Designing a minibinder for the protocatechuate 3,4-dioxygenase beta subunit

The surface this binder covers is made mostly of loops, along with a short stretch of helix and a few strand residues, and it mixes charged, polar and aromatic side chains. It belongs to the beta subunit of protocatechuate 3,4-dioxygenase from Alphaproteobacteria. All structures and binding outcomes here are computed predictions, and none comes from an experiment.

Target sequence: MISPRSLMAAAAAVATLHTAPAIAQSSGACVATETMRSGANNYVPNAPIIENLGTGWTLTGIVREAGTCAPLANVRVQVWSATDRGGEREPSNHGSVLTDAKGRYTMEISEVRPSFGQPHVHIAFVDPNYQTLFLRSVLGSDDREGMTVDFVVQPMANSDAQPSG

Starting binder, 66 residues: MTLLEALKKKLSDLDNGDLQDFLAKVKRAKKRAGGEERAILDELQQAAEEAVRRNQKEDERYQGAQ

Predicted complex (target, then binder):
Amino acid sequence: MISPRSLMAAAAAVATLHTAPAIAQSSGACVATETMRSGANNYVPNAPIIENLGTGWTLTGIVREAGTCAPLANVRVQVWSATDRGGEREPSNHGSVLTDAKGRYTMEISEVRPSFGQPHVHIAFVDPNYQTLFLRSVLGSDDREGMTVDFVVQPMANSDAQPSG
Amino acid sequence: MTLLEALKKKLSDLDNGDLQDFLAKVKRAKKRAGGEERAILDELQQAAEEAVRRNQKEDERYQGAQ
């Protein structure tokens, strides 16, 4: 007879195992992160560099170059979300931070609120030396105090000019 | 500002992930609605569909900029 405590312990162990592969950077060659559907919605170019968008919720991660896995220092990461100040078009909900010497960005935000549906944050990486990336990261039950979003950006080739036409 | 105008303004701020969830709920609600309620839902549906098209153009603008 299987005891209720044994069943609960097995369920906890399975849940723990399912959390291990959350990082997209694990395999040896860094593969560029793909832009997510709807990630560019409500994007405002050149959101100002600021100290924070609020307090209470921490967004952080490491930005790496595709291929080399090298962390990218002093690059701009833009962030926006709905908060208690309003929706995704509210100007005070948009901001940027620079990565540090180890390629880490950190943005403090007021509690991320759903406008409708599930709460989420948008992240943009727009830099002339790299392909543009947009992310839409949905908060799960473990994201009460913050979220870690690492991503990998693809260098722009020198001949990536506008298509001739 | 009326409640309808406020709802339309809120819809224009949603991304397409949220708008698709909203449209699914409107479709369900319209099955039970008639008269003025249905007309209001039609207006909200049209506003949401316009926001979807605008957001789709945003996505398309950045798909070719790589």

Each variant is made from, and compared with, the best binder so far, called the parent sequence. Changed positions always belong to the binder.

What does D to P at position 18 do? In the binder's second helix, D18 rests against target F116 and forms a salt bridge with target R136, though it lies near the like-charged target E88.

Prediction: The variant is a far poorer predicted binder, with no reliable placement on the target. Proline removes the charge and probably also strains the helix.

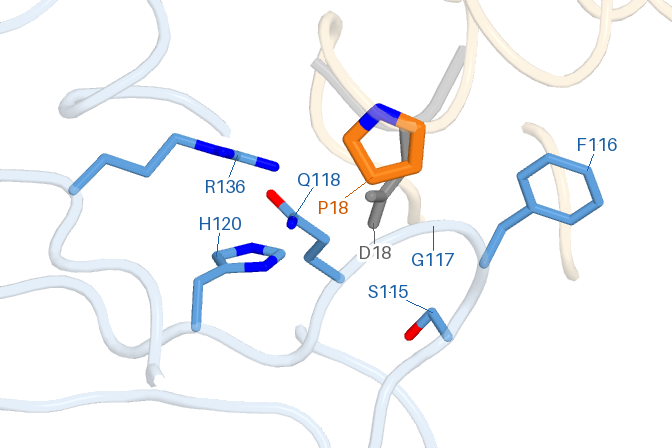
D to P at position 18 on the parent's pose, with the old side chain gray, the new one orange and target residues, including F116 and R136, blue. In every panel, a dashed line is a polar contact in that particular model; the text counts only contacts that most of the models share.

How does N to Q at position 55 fare? N55, in the third helix, lies against target N41 and hydrogen bonds to it through the backbone.

Prediction: The change is predicted to destabilize the complex greatly, and no clear binding mode emerges. The amide is retained, so the extra length may be the problem.

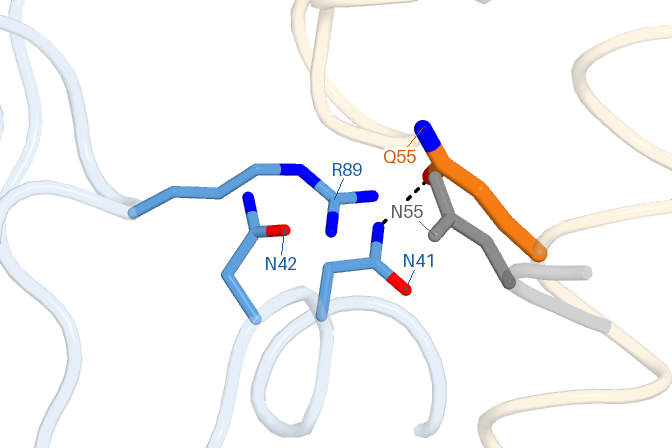
N to Q at position 55, near target N41, N42 and R89.

What about D to G at position 15 with E to L at position 58? The binder's loop residue D15 hydrogen bonds to target H120 and H122 and pairs with target R136, close to target N41 and E88. Binder E58 touches target N41 and bonds to the backbone of target N42.

Prediction: This is a much poorer predicted binder, without a dependable pose. Either loss of polar contacts could be responsible.

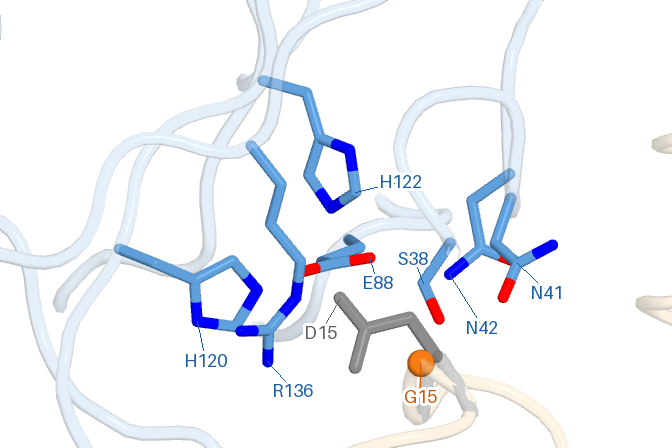
D to G at position 15 on the parent's pose, with target H120, H122 and R136.

What if the only change is D to T at position 15, facing those same target histidines and arginine?

Prediction: This alone is predicted to destabilize the complex severely, leaving its geometry uncertain. A neutral hydroxyl probably cannot replace a carboxylate that serves all of these partners.

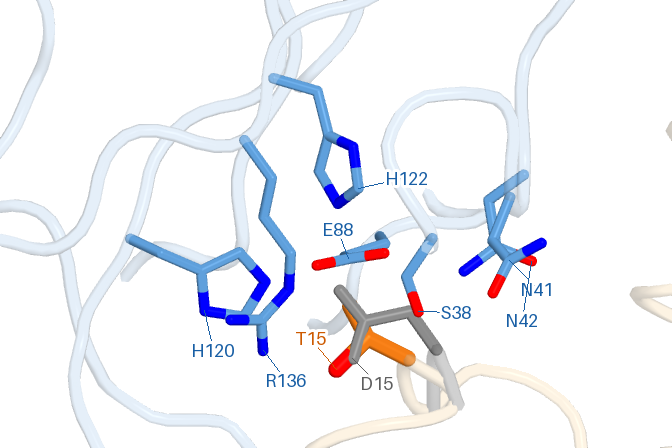
D to T at position 15 on the parent's pose, with target H120, H122 and R136.

What follows from D to E at position 13 with D to Y at position 59? Binder D13 makes a salt bridge with target R89 and a backbone hydrogen bond to target N42, while binder D59 bonds to target N41.

Prediction: The pair gives a far poorer predicted binder that cannot be placed with confidence. Both side chains grow, and either might crowd its neighbors.

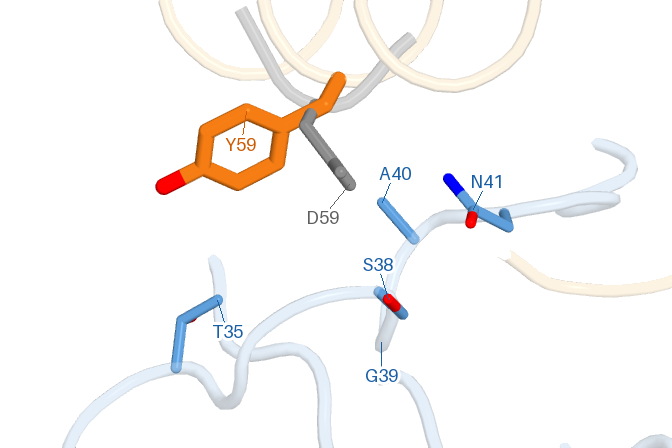
D to Y at position 59 on the parent's pose, with target S38, A40 and N41.

How about D to A at position 15 with K to Q at position 25? Binder D15 engages the target's histidines and R136, and binder K25 leans on target F116.

Prediction: These changes are predicted to destabilize the complex sharply, and no trustworthy pose remains. Losing the carboxylate may be enough, so the effect at position 25 is unknown.

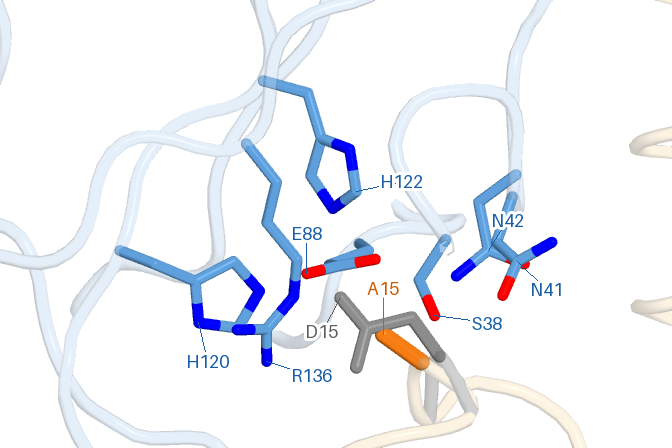
D to A at position 15 on the parent's pose, with target H120, H122 and R136.

What does Y to R at position 62 do? This third-helix tyrosine nestles against target A40, Y43 and F134.

Prediction: The variant is a poorer predicted binder. Arginine reaches the same residues, but binder N55 and E58 lose contacts at target N41 and N42. A ring likely suits this largely nonpolar patch better than a charge.

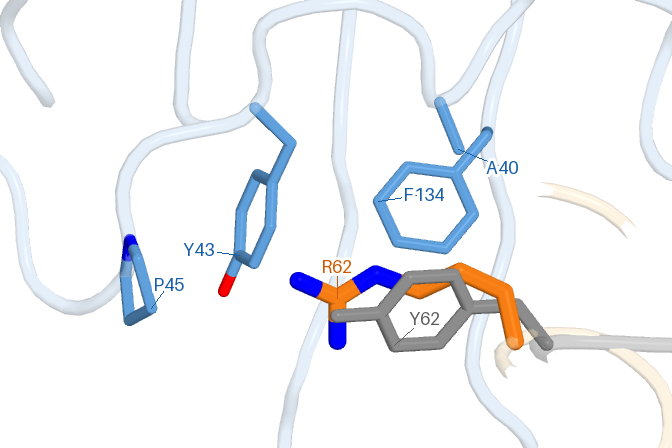
Y to R at position 62, with the parent laid onto the new pose, near target A40, Y43 and F134.

And D to S at position 15 with K to V at position 25? Again, the old residues meet the target's histidine and arginine cluster and its F116, respectively.

Prediction: A much poorer predicted binder results, with no settled pose. Serine can hydrogen bond but lacks the charge that seems to matter, and valine's share cannot be separated.

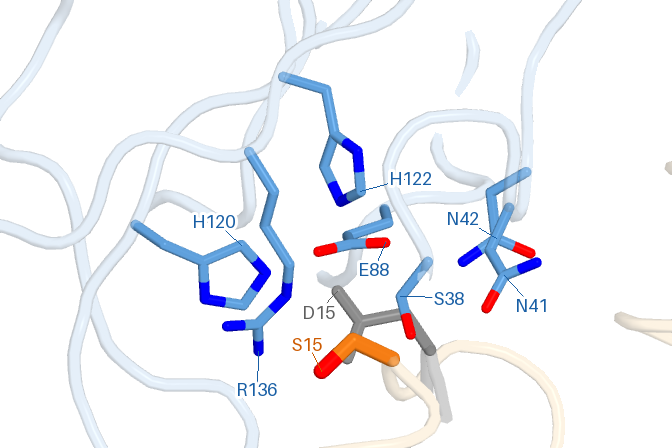
D to S at position 15 on the parent's pose, with target H120, H122 and R136.

What happens with D to L at position 15, which offers a hydrophobic group where aspartate meets target H120, H122 and R136?

Prediction: Leucine is predicted to destabilize the complex heavily, and its contacts cannot be assigned. Its shape resembles aspartate's, which again points to the carboxylate.

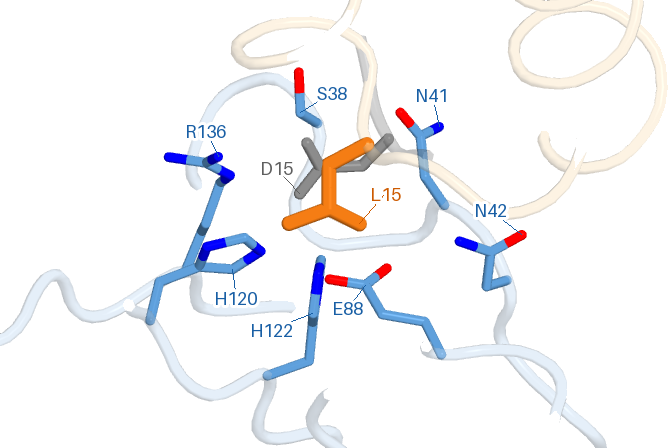
D to L at position 15 on the parent's pose, with target H120, H122 and R136.

What comes of D to I at position 21 with Q to F at position 63? Binder D21 touches target F116, while binder Q63 has no consistent partner.

Prediction: The variant is a better predicted binder and becomes the parent sequence. The binder shifts, setting its I21 against target G117 and Q118 and its F63 against target T35, R37, A40 and F134. Target R89 trades its salt bridge from binder D13 to E58. Added nonpolar contact may explain the gain, though neither change is tested alone.

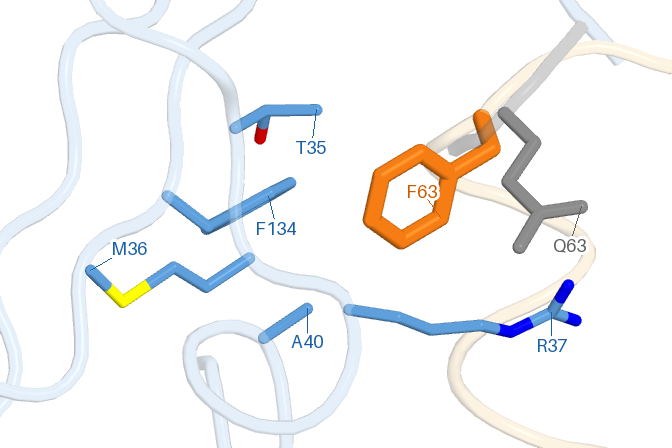
Q to F at position 63, near target T35, R37, A40 and F134.

What does F to M at position 63 do, replacing the ring that meets target T35, R37, A40 and F134?

Prediction: Modelled binding is about the same, and the parent sequence stays. Methionine touches only target T35, suggesting that the ring's wider reach is dispensable, or is offset by hydrogen bonds gained elsewhere to target S38 and N41.

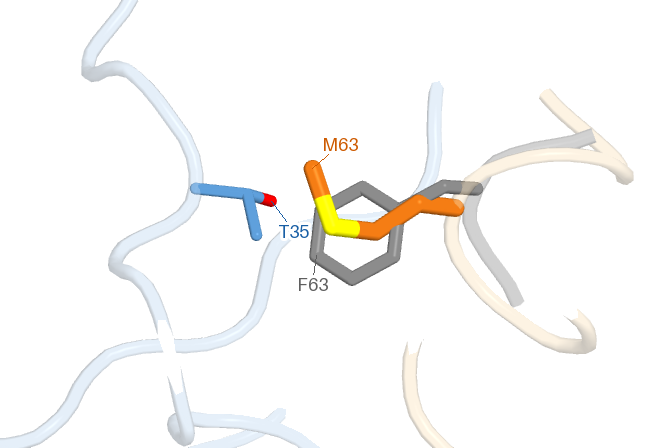
F to M at position 63, with the parent laid onto the new pose, beside target T35.

How about I to T at position 21 with D to E at position 59? Binder I21 contacts target G117 and Q118, and binder D59 now forms a salt bridge with target R37 while bonding to target N41.

Prediction: The complex is predicted to be about as stable, so neither change is kept. Threonine meets target F116 and G117, while glutamate keeps both partners but loses the salt bridge. These positions appear to have some latitude.

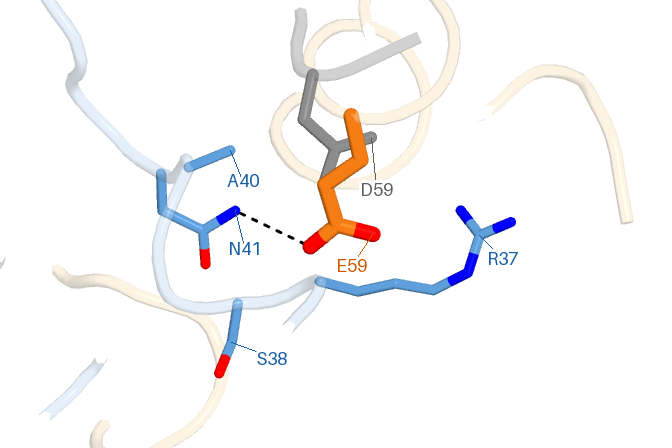
D to E at position 59, near target R37 and N41.

What results from F to N at position 22 with R to W at position 61? Binder F22 sits against target F116, and binder R61 makes no lasting target contact.

Prediction: Together they are predicted to destabilize the complex greatly, leaving no credible pose. Lost aromatic packing is a plausible cause, but tryptophan may contribute.

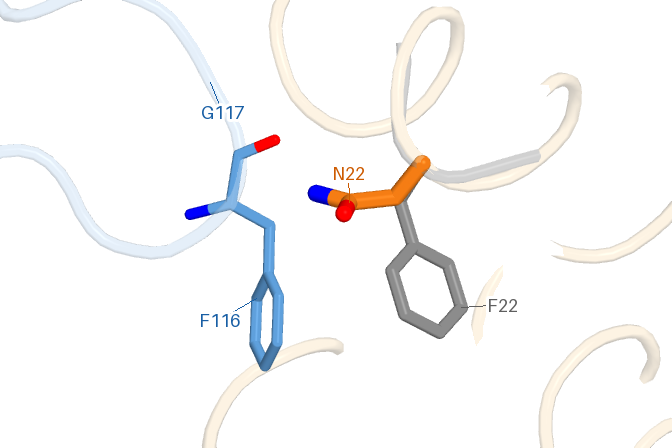
F to N at position 22 on the parent's pose, with target F116 and G117.

What about G to V at position 17 with D to N at position 59? Binder G17 only grazes target S38 and R136, while binder D59 engages target R37 and N41.

Prediction: The pair is predicted to stabilize the complex, and both changes enter the parent sequence. Valine presses against target R136, and asparagine hydrogen bonds to target N41 and the backbone of target R37. Either the new packing or the new bond could account for the gain.

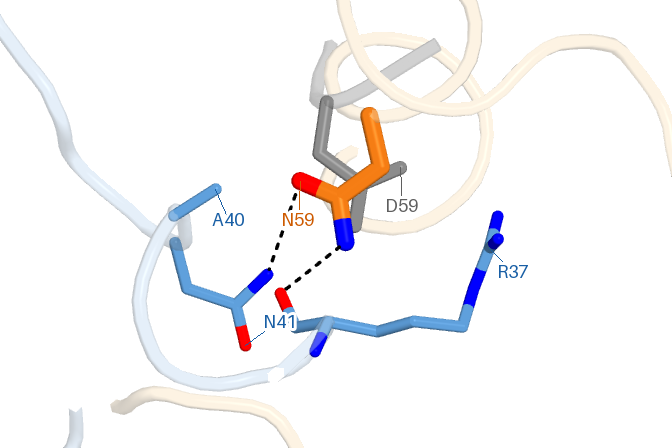
D to N at position 59, near target R37, A40 and N41.

How does E to R at position 58 fare, given the glutamate's salt bridge with target R89?

Prediction: It yields a far poorer predicted binder whose placement is unresolved. Reversing the charge probably turns attraction into repulsion.

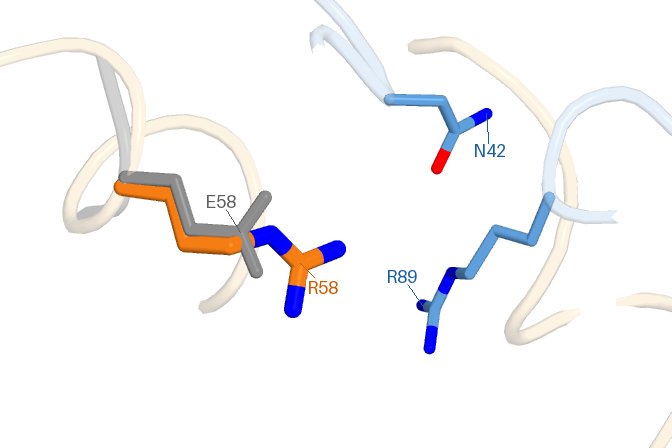
E to R at position 58, near target N42 and R89.

What does Q to V at position 66 do? This residue ends the binder chain and just brushes target R37.

Prediction: Computed stability hardly moves, and the parent sequence is retained. Valine is equally peripheral, which likely explains the indifference.

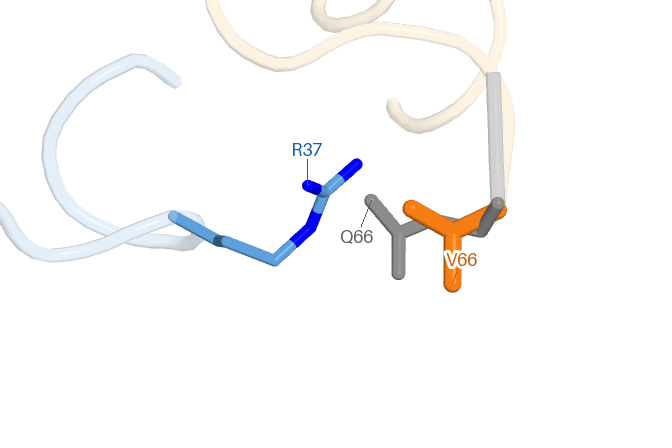
Q to V at position 66, near target R37.

What happens with L to S at position 14, a loop residue lying against target F116?

Prediction: Serine makes a better predicted binder and is carried forward. It still touches target F116, and its backbone bonds to target N42. Binder K10 and D13 gain hydrogen bonds to the backbones of target S115 and E88, respectively, although some contacts with target R89 and Q118 disappear. A smaller side chain may let the loop settle more closely.

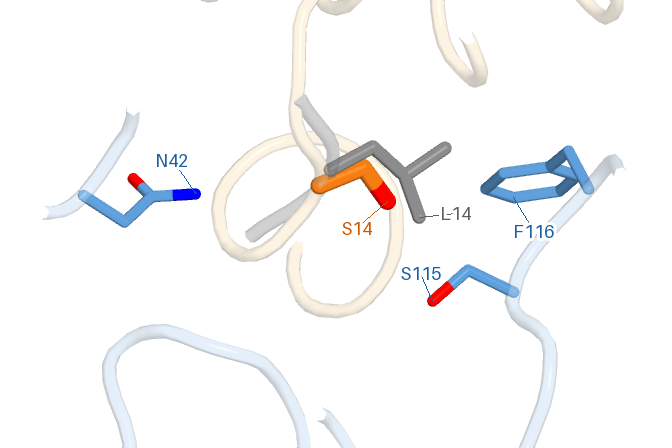
L to S at position 14, near target N42, S115 and F116.

The best design overall carries S14, V17, I21, N59 and F63. It is a far better predicted binder than the start, with a confidently modelled interface.

Final sequence: MTLLEALKKKLSDSDNVDLQIFLAKVKRAKKRAGGEERAILDELQQAAEEAVRRNQKENERYFGAQ

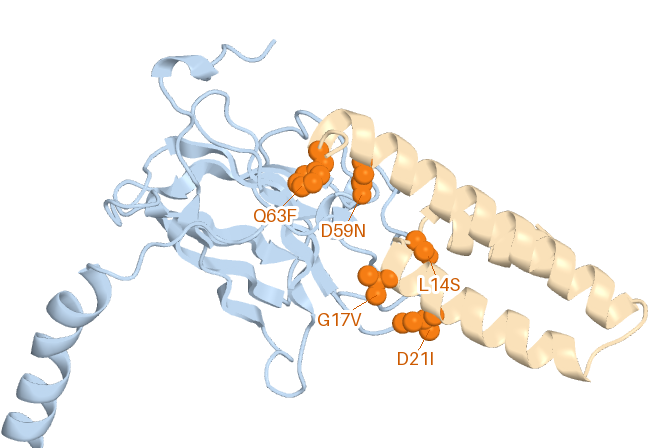
The whole final complex, with the target pale blue, the binder pale orange and side chains that differ from the start as orange spheres.

For this target, the predictions most clearly favor an aspartate at binder position 15, facing target H120, H122 and R136, with binder D18 sharing that arginine. They also favor aromatic rings, with binder Y62 on target Y43 and F134 and, less certainly, binder F22 on target F116. Along the third helix, they prefer the short amide of N55 beside target N41 and the negative charge of E58 opposite target R89.

A small serine is favored at binder position 14, while binder V17 with N59, and I21 with F63, are supported only as pairs. Positions 21, 63 and 66 tolerate the alternatives tried. The changes to avoid, by these predictions, are a neutral residue at 15, proline at 18, a longer amide at 55, and arginine at 58 or 62.